# Minibinder mutations against an Actinomycetospora L,D-transpeptidase

The target was an L,D-transpeptidase from Actinomycetospora.

Target sequence: MNGEDRPVRPRPGRWTARLGAVGTACAATLALGLGTASAQPTAAPAPATTPGTPCAATAKACLDLSGRTAWLTDGAGHVVAGPFAARGGTSRAPTPVGTFTVEKKVKNYWSKEFDAPMPNAVFFQPGIAFHEDSTRIPSNGCVHLSWSASQQFYNALKPGDPVQVVS

Starting binder sequence: MEFEQIDEESYKFEKDGFVFMLKRDEDAPEEEGLLKAFAMMKDDENGSFVPLEVDTSDKEEAAEIAYEKAVEVLKKQ

Computed backbone of the complex, before any changes:
Amino acid sequence: MNGEDRPVRPRPGRWTARLGAVGTACAATLALGLGTASAQPTAAPAPATTPGTPCAATAKACLDLSGRTAWLTDGAGHVVAGPFAARGGTSRAPTPVGTFTVEKKVKNYWSKEFDAPMPNAVFFQPGIAFHEDSTRIPSNGCVHLSWSASQQFYNALKPGDPVQVVS
Amino acid sequence: MEFEQIDEESYKFEKDGFVFMLKRDEDAPEEEGLLKAFAMMKDDENGSFVPLEVDTSDKEEAAEIAYEKAVEVLKKQ
């Protein structure tokens, strides 16, 4: 999967690397009791979540629908901003779950479909965007953020950036 | 002014070829109930609004202020 970690090139799976010492006598040997496999990760990790969020480290925007919370993340496992209050749709007009990408941004968008303003709109599905609106009232599928949070999303995200929505 | 209430905190109205939305300003102190306004020319094919500051909690007053400012901003262009 995403083997982007670099500082340490993945070490070969060497059962022998640590046991090189001696027969089995020592801790070092059989295991190098000083072990290592158990002391340190032995395999390149699968993409993990960004600590503090439910989303994969590769995401740049993370939305937790049931927790009504969103974050901006850096795509490398760090939270950049958040948590922010966020409100998605209802069961009758749900916000889609999954991994998407930012499609476009429109700062002063007026939706002709809903006949309503969508400030700081960041679209990640056709007709579905993060934008400023009440975080107290359910949407028709879009993701409502406060004005300040919506500005931060708008300024930080670019077309192509990964967006992950979890339920 | 004929308002269409969209939800608990939002009202829509039209006047002289403009469409307006009045919404509760969540960035203002909650107890003040201040409104904010957005206006678009009804025939704008690009669907772009201008924000307008109305700084009142009274929707009738907000509508009057929004209309005056929309004329200033949008009719000048």

All structures and binding effects described here were computed, and none was measured.

## 1. K12H and V19W

The mutant carrying K12H and V19W scored far below the starting design, which remained the running best. In the binder's second strand, Lys12 had formed a salt bridge with target Asp115, and in the third, Val19 had rested against target Trp110. The mutant could not be placed reliably. A mostly neutral histidine may have lost the charge pairing, or the new tryptophan may have crowded Trp110.

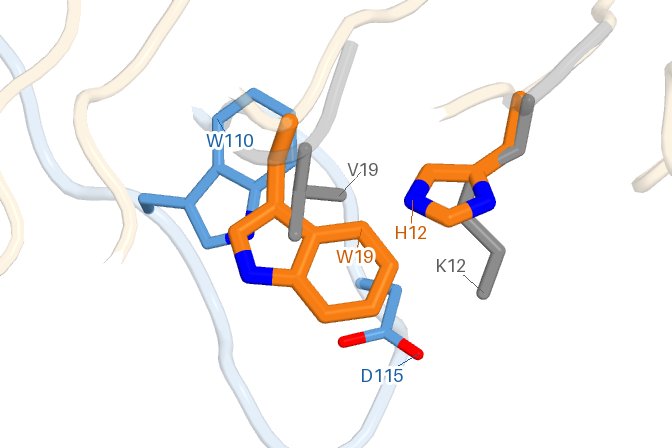
V19W and K12H beside target Trp110 and Asp115, with old side chains in gray, new ones in orange and target residues in blue. Each close-up shows one of several predicted models, with close polar atoms joined by dashes; the text follows the consensus of the predictions, so the two can differ.

## 2. V19F and K23M

V19F and K23M, both in the third strand, were together predicted to bind far worse than the running best and were dropped. One enlarged the side chain facing target Trp110, and the other removed the positive charge paired with target Asp133. No trustworthy complex emerged, and either mutation could have been responsible.

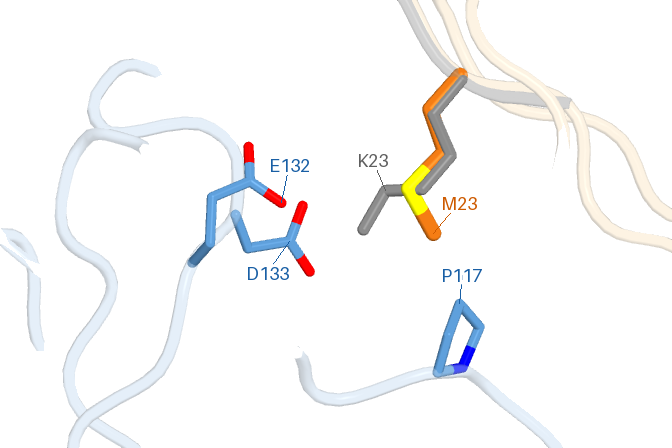
K23M near target Pro117, Glu132 and Asp133, with the mutant overlaid on the earlier design's pose.

## 3. K36Y and M40Y

The fourth-strand pair K36Y and M40Y underperformed in silico and was not kept. Binder Lys36 had made a salt bridge to target Glu132, while binder Met40 had lain against target Trp110. Tyrosine supplies neither lysine's charge nor methionine's flexibility, but the mutant's placement was too uncertain to show which mattered.

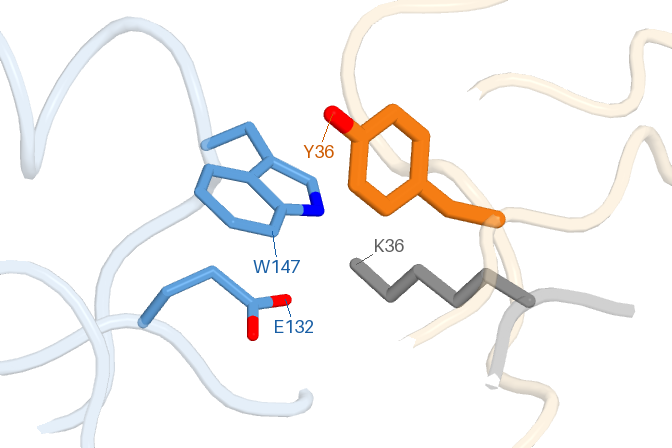
K36Y beside target Glu132 and Trp147.

## 4. L35F

L35F was predicted to impair binding, so the leucine stayed. Neither side chain at this fourth-strand position contacted the target consistently, yet the binder shifted. Its Glu9 came off target Ile137, and its Glu26 lost a hydrogen bond to the backbone of target Thr135. The larger ring may have acted indirectly, by altering the binder's own packing.

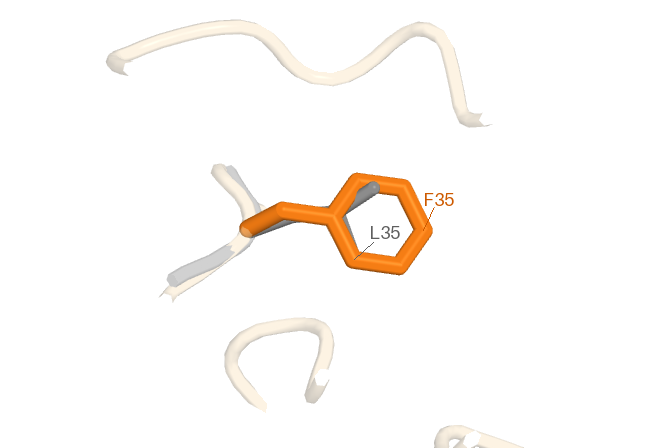
L35F with the old binder overlaid on the new pose and no target residue near enough to draw.

## 5. R24P and M40F

With R24P and M40F, the binder scored below the running best, and both mutations were discarded. Binder Arg24 had sat near the similarly charged target Arg136, whereas proline made no lasting contact. Binder Phe40 met target Trp110 as methionine had. Removing a repulsion should help in principle, but proline lacks the backbone hydrogen used in strand pairing and may have disturbed the third strand. Its effect was not separated from that of M40F.

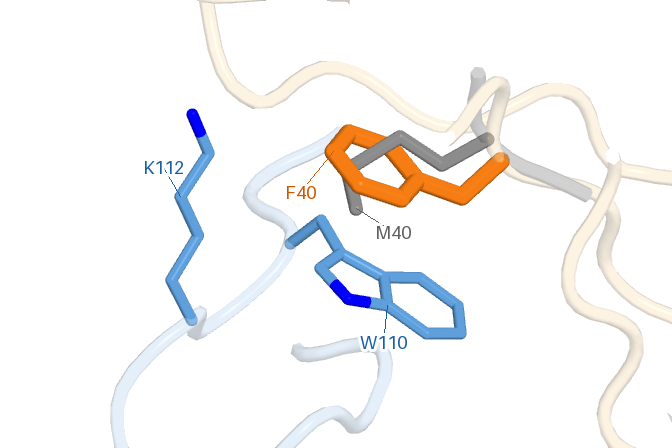
M40F beside target Trp110 and Lys112.

## 6. I6K

I6K was predicted to improve binding, and this mutant became the running best. Ile6, in the binder's first strand, had made no persistent target contact, whereas lysine formed a salt bridge with target Asp115. That aspartate already paired with binder Lys12, so the gain probably came from giving it another long, positively charged partner.

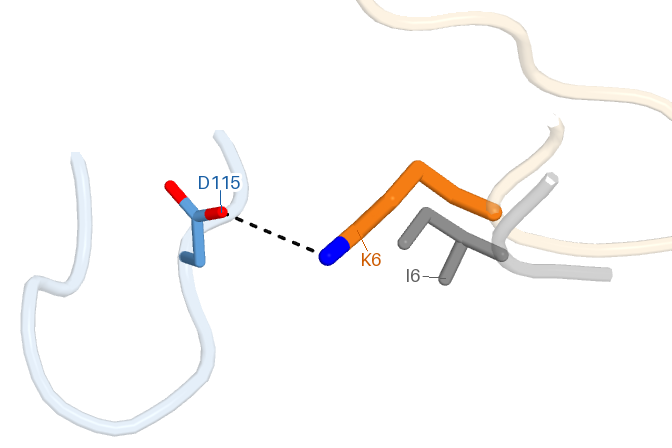
I6K beside target Asp115.

## 7. N46D

The N46D mutant scored level with the running best and was not carried forward. Neither asparagine nor aspartate at this binder loop position engaged the target steadily, which may explain why the added charge mattered little. Elsewhere, binder Asp7 lost contact with target Ile137 at no evident cost.

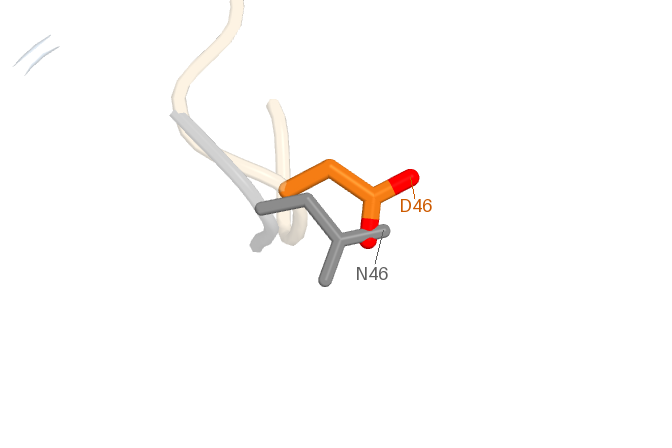
N46D, with no target residue close enough to show.

## 8. M21F

M21F made the design less likely to bind, by the model, and was rejected. From the third strand, phenylalanine touched target Trp110, Ala116 and Pro117, just as methionine had. However, binder Asp7, Glu26 and Glu30 lost interactions with target Ile137, Thr135 and Arg136, respectively. Flexible methionine may have fitted this nonpolar patch in a way the rigid ring could not without unsettling other contacts.

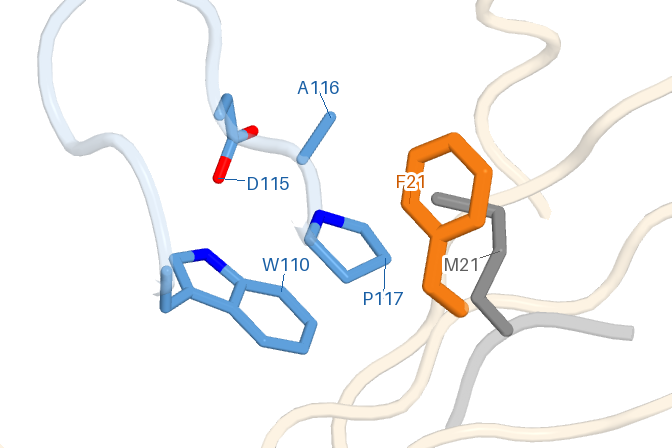
M21F among target Trp110, Asp115, Ala116 and Pro117.

## 9. D27E

D27E left predicted binding essentially unchanged, and the running best stood. The binder's loop residue Asp27 had touched target Trp147 and hydrogen-bonded to the backbone of target Ser148. The longer glutamate kept only the Trp147 contact. The same distant interactions disappeared as with M21F, suggesting that their loss alone did not account for that mutant's decline.

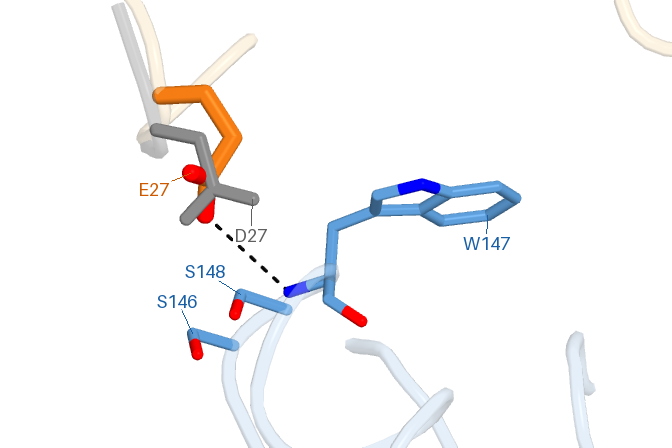
D27E beside target Ser146, Trp147 and Ser148.

## 10. E8P and E9D

Combining E8P and E9D gave a mutant that outperformed the running best in silico, and both joined I6K. Binder Glu8 had only grazed target Ile137, whereas Pro8 packed against it. Binder Asp9 retained glutamate's contact with Ile137 and its salt bridge to target Arg136. Proline may have offered the isoleucine a better nonpolar surface while stiffening the binder loop, although neither mutation was tested alone.

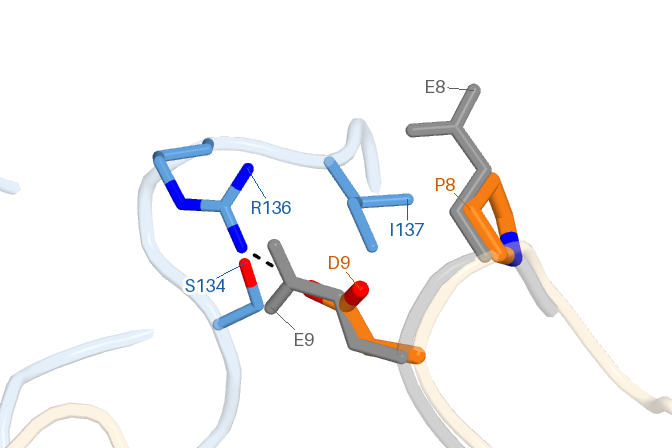
E8P and E9D near target Ser134, Arg136 and Ile137.

## 11. F20L

F20L scored far below the new running best, so phenylalanine was retained. Both residues at this third-strand position only brushed target Trp110, and the contacts did not explain the drop. One possibility is that the aromatic ring supported the binder's fold from beneath the contact surface.

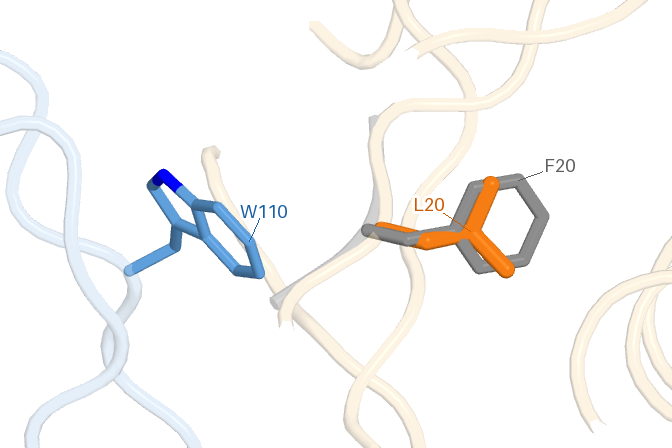
F20L near target Trp110.

## 12. K12M

The K12M mutant was predicted to bind worse and was set aside. Methionine still lay against target Asp115 but could not form lysine's salt bridge. The bridges from binder Lys6 to target Asp115 and from binder Asp9 to target Arg136 also disappeared, though some other contacts formed. Position 12 appeared to need its charge as well as its length.

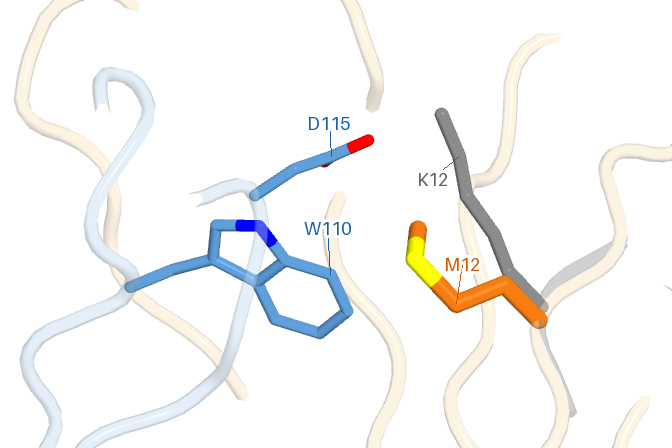
K12M beside target Trp110 and Asp115.

## 13. D27W

D27W underperformed the running best in silico and was not adopted. Binder Asp27 by then made only marginal contact with target Trp147, and tryptophan found no stable partner. Binder Lys36 gained contact with Trp147 but lost its salt bridge to target Glu132. The bulky ring seemed to rearrange the interface without contributing packing of its own.

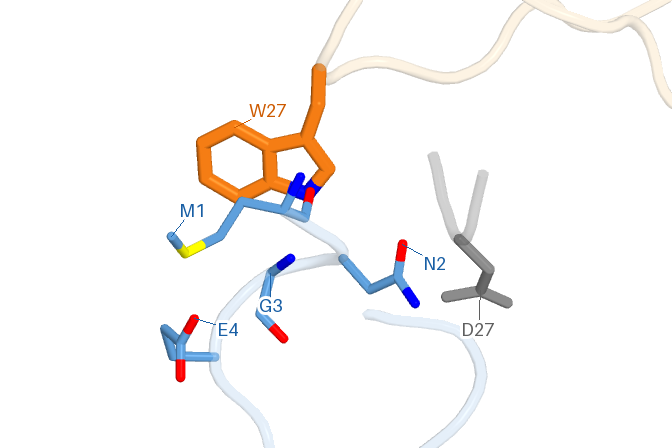
D27W with target Met1, Asn2, Gly3 and Glu4, the old binder overlaid on the new pose.

## 14. D7I and F49Q

Together, D7I and F49Q were predicted to impair binding severely, and neither was kept. Binder position 7 only skimmed target Ile137 before and after. The binder's loop residue Phe49 had nestled against target Asn108, Tyr109, Trp110, Pro117 and Pro119. Glutamine preserved the backbone hydrogen bond with Asn108 and most of that packing, but lost Pro119. A polar amide may suit this ring-rich surface poorly, although the pair could not establish that.

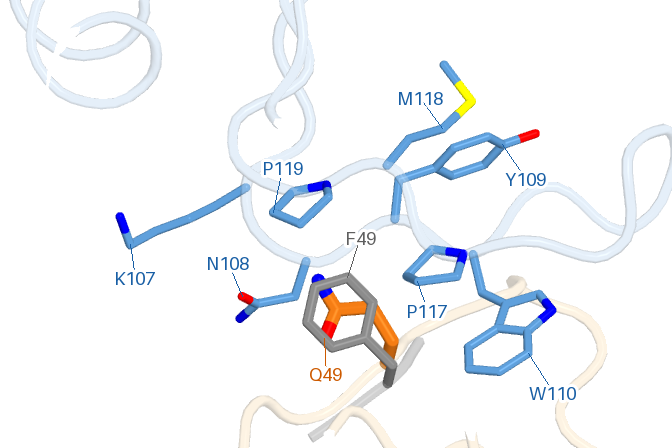
F49Q among target residues including Asn108, Tyr109, Trp110, Pro117 and Pro119.

## 15. R24M and D44E

R24M with D44E scored below the running best, which stayed in place. Methionine removed the positive charge near target Arg136 but made no consistent contact. In a binder loop, Asp44 had shared a backbone hydrogen bond with target Lys112, which Glu44 lacked. Any relief of repulsion was apparently outweighed, whether by that loss or by some other role of binder Arg24.

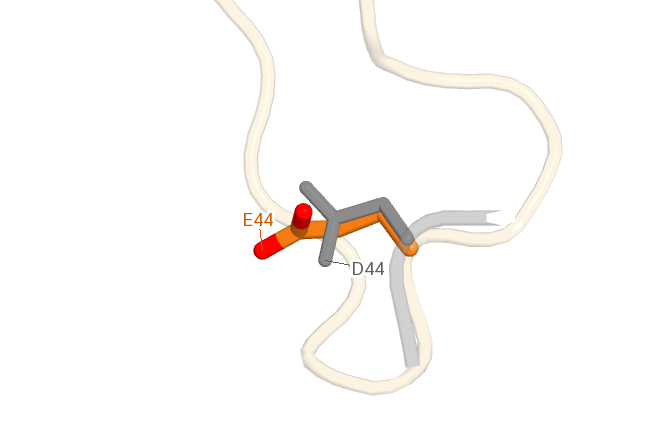
D44E, with no target residue within drawing distance.

## 16. D7I

On its own, D7I was predicted to bind far worse than the running best and was rejected. The first-strand aspartate had lightly touched target Ile137, while isoleucine held no regular contact. Binder Lys6, Asp9 and Glu26 also lost interactions with target Asp115, Ile137 and Thr135, respectively. Aspartate often stabilizes tight turns and may have shaped the adjoining binder loop. Since D7I alone sufficed for a large drop, the cost of F49Q remained unknown.

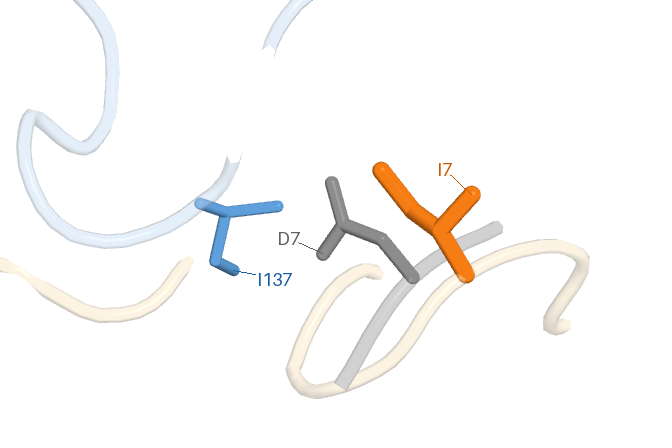
D7I near target Ile137.

## 17. K23R

K23R scored above the running best and was carried forward. Binder Lys23 had formed a salt bridge with target Asp133. Arginine bridged to both Glu132 and Asp133 of the target, hydrogen-bonded to the backbones of its Pro117 and Glu132, and packed against Pro117 and Asp133. The broad guanidinium group can donate hydrogen bonds in several directions, which probably suited this cluster of acceptors.

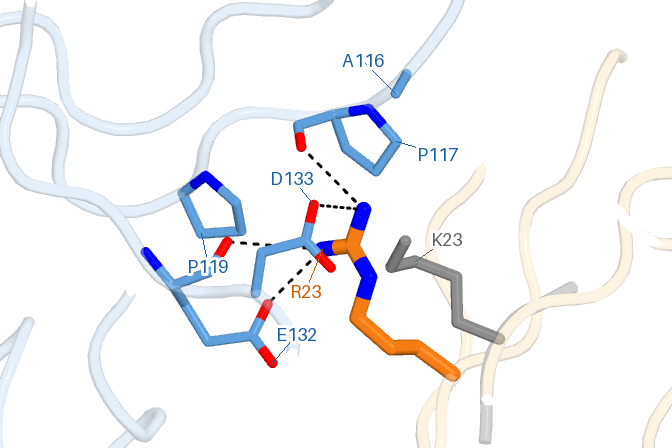
K23R among target Ala116, Pro117, Pro119, Glu132 and Asp133.

## 18. R23Y

The R23Y mutant was far less likely to bind, by the model, so arginine remained. No dependable binding arrangement was found. Tyrosine could not reproduce the salt bridges to target Glu132 and Asp133, and its hydroxyl offers fewer hydrogen bonds. A need for positive charge here would also fit the earlier mutant containing K23M.

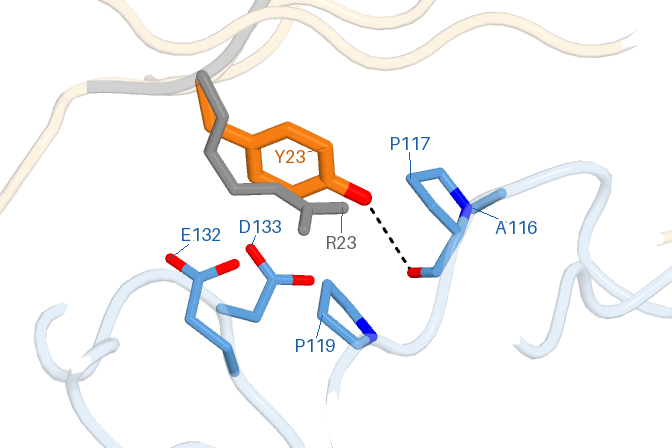
R23Y among target Ala116, Pro117, Pro119, Glu132 and Asp133.

## The final design and what the target wants

The overall best design came from mutant 17 and carried I6K, E8P, E9D and K23R. It scored far above the starting design, and its interface was predicted with confidence.

Final binder sequence: MEFEQKDPDSYKFEKDGFVFMLRRDEDAPEEEGLLKAFAMMKDDENGSFVPLEVDTSDKEEAAEIAYEKAVEVLKKQ

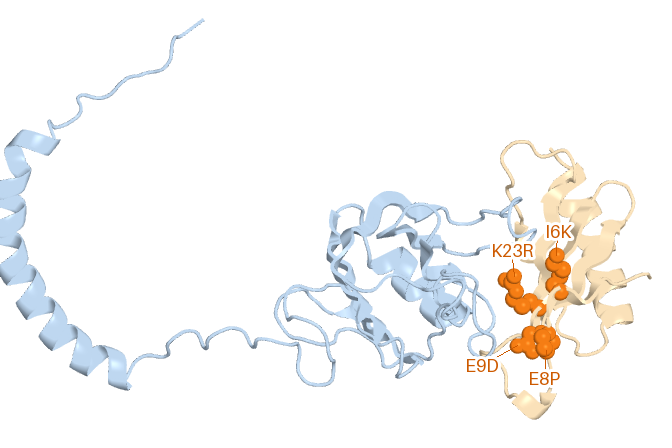
The final complex, with the target in pale blue, the binder in pale orange and the side chains changed by I6K, E8P, E9D and K23R as orange spheres.

The predictions favored positive side chains opposite the target's acidic residues. Binder Lys6 and Lys12 paired with target Asp115, binder Arg23 with target Glu132 and Asp133, and binder Lys36 with Glu132 as well. Single mutations supported the choices at positions 6, 12 and 23. Opposite target Arg136 and Ile137, the preferred binder loop combined a nonpolar Pro8 with an acidic Asp9.

The target's nonpolar surface around Trp110, Pro117 and Pro119 was covered by binder Val19, Met21, Phe38, Met40 and Phe49, with backbone hydrogen bonds from binder Gly47 and Phe49. The model preferred methionine to phenylalanine at position 21. Every mutant that introduced an aromatic ring underperformed, although several carried a second mutation.

The predictions also argued against neutralizing binder positions 12 and 23, and for keeping binder Asp7, Phe20 and Leu35. Those three had little or no target contact when mutated, yet the replacements tried were costly, possibly because the original residues held the binder in shape.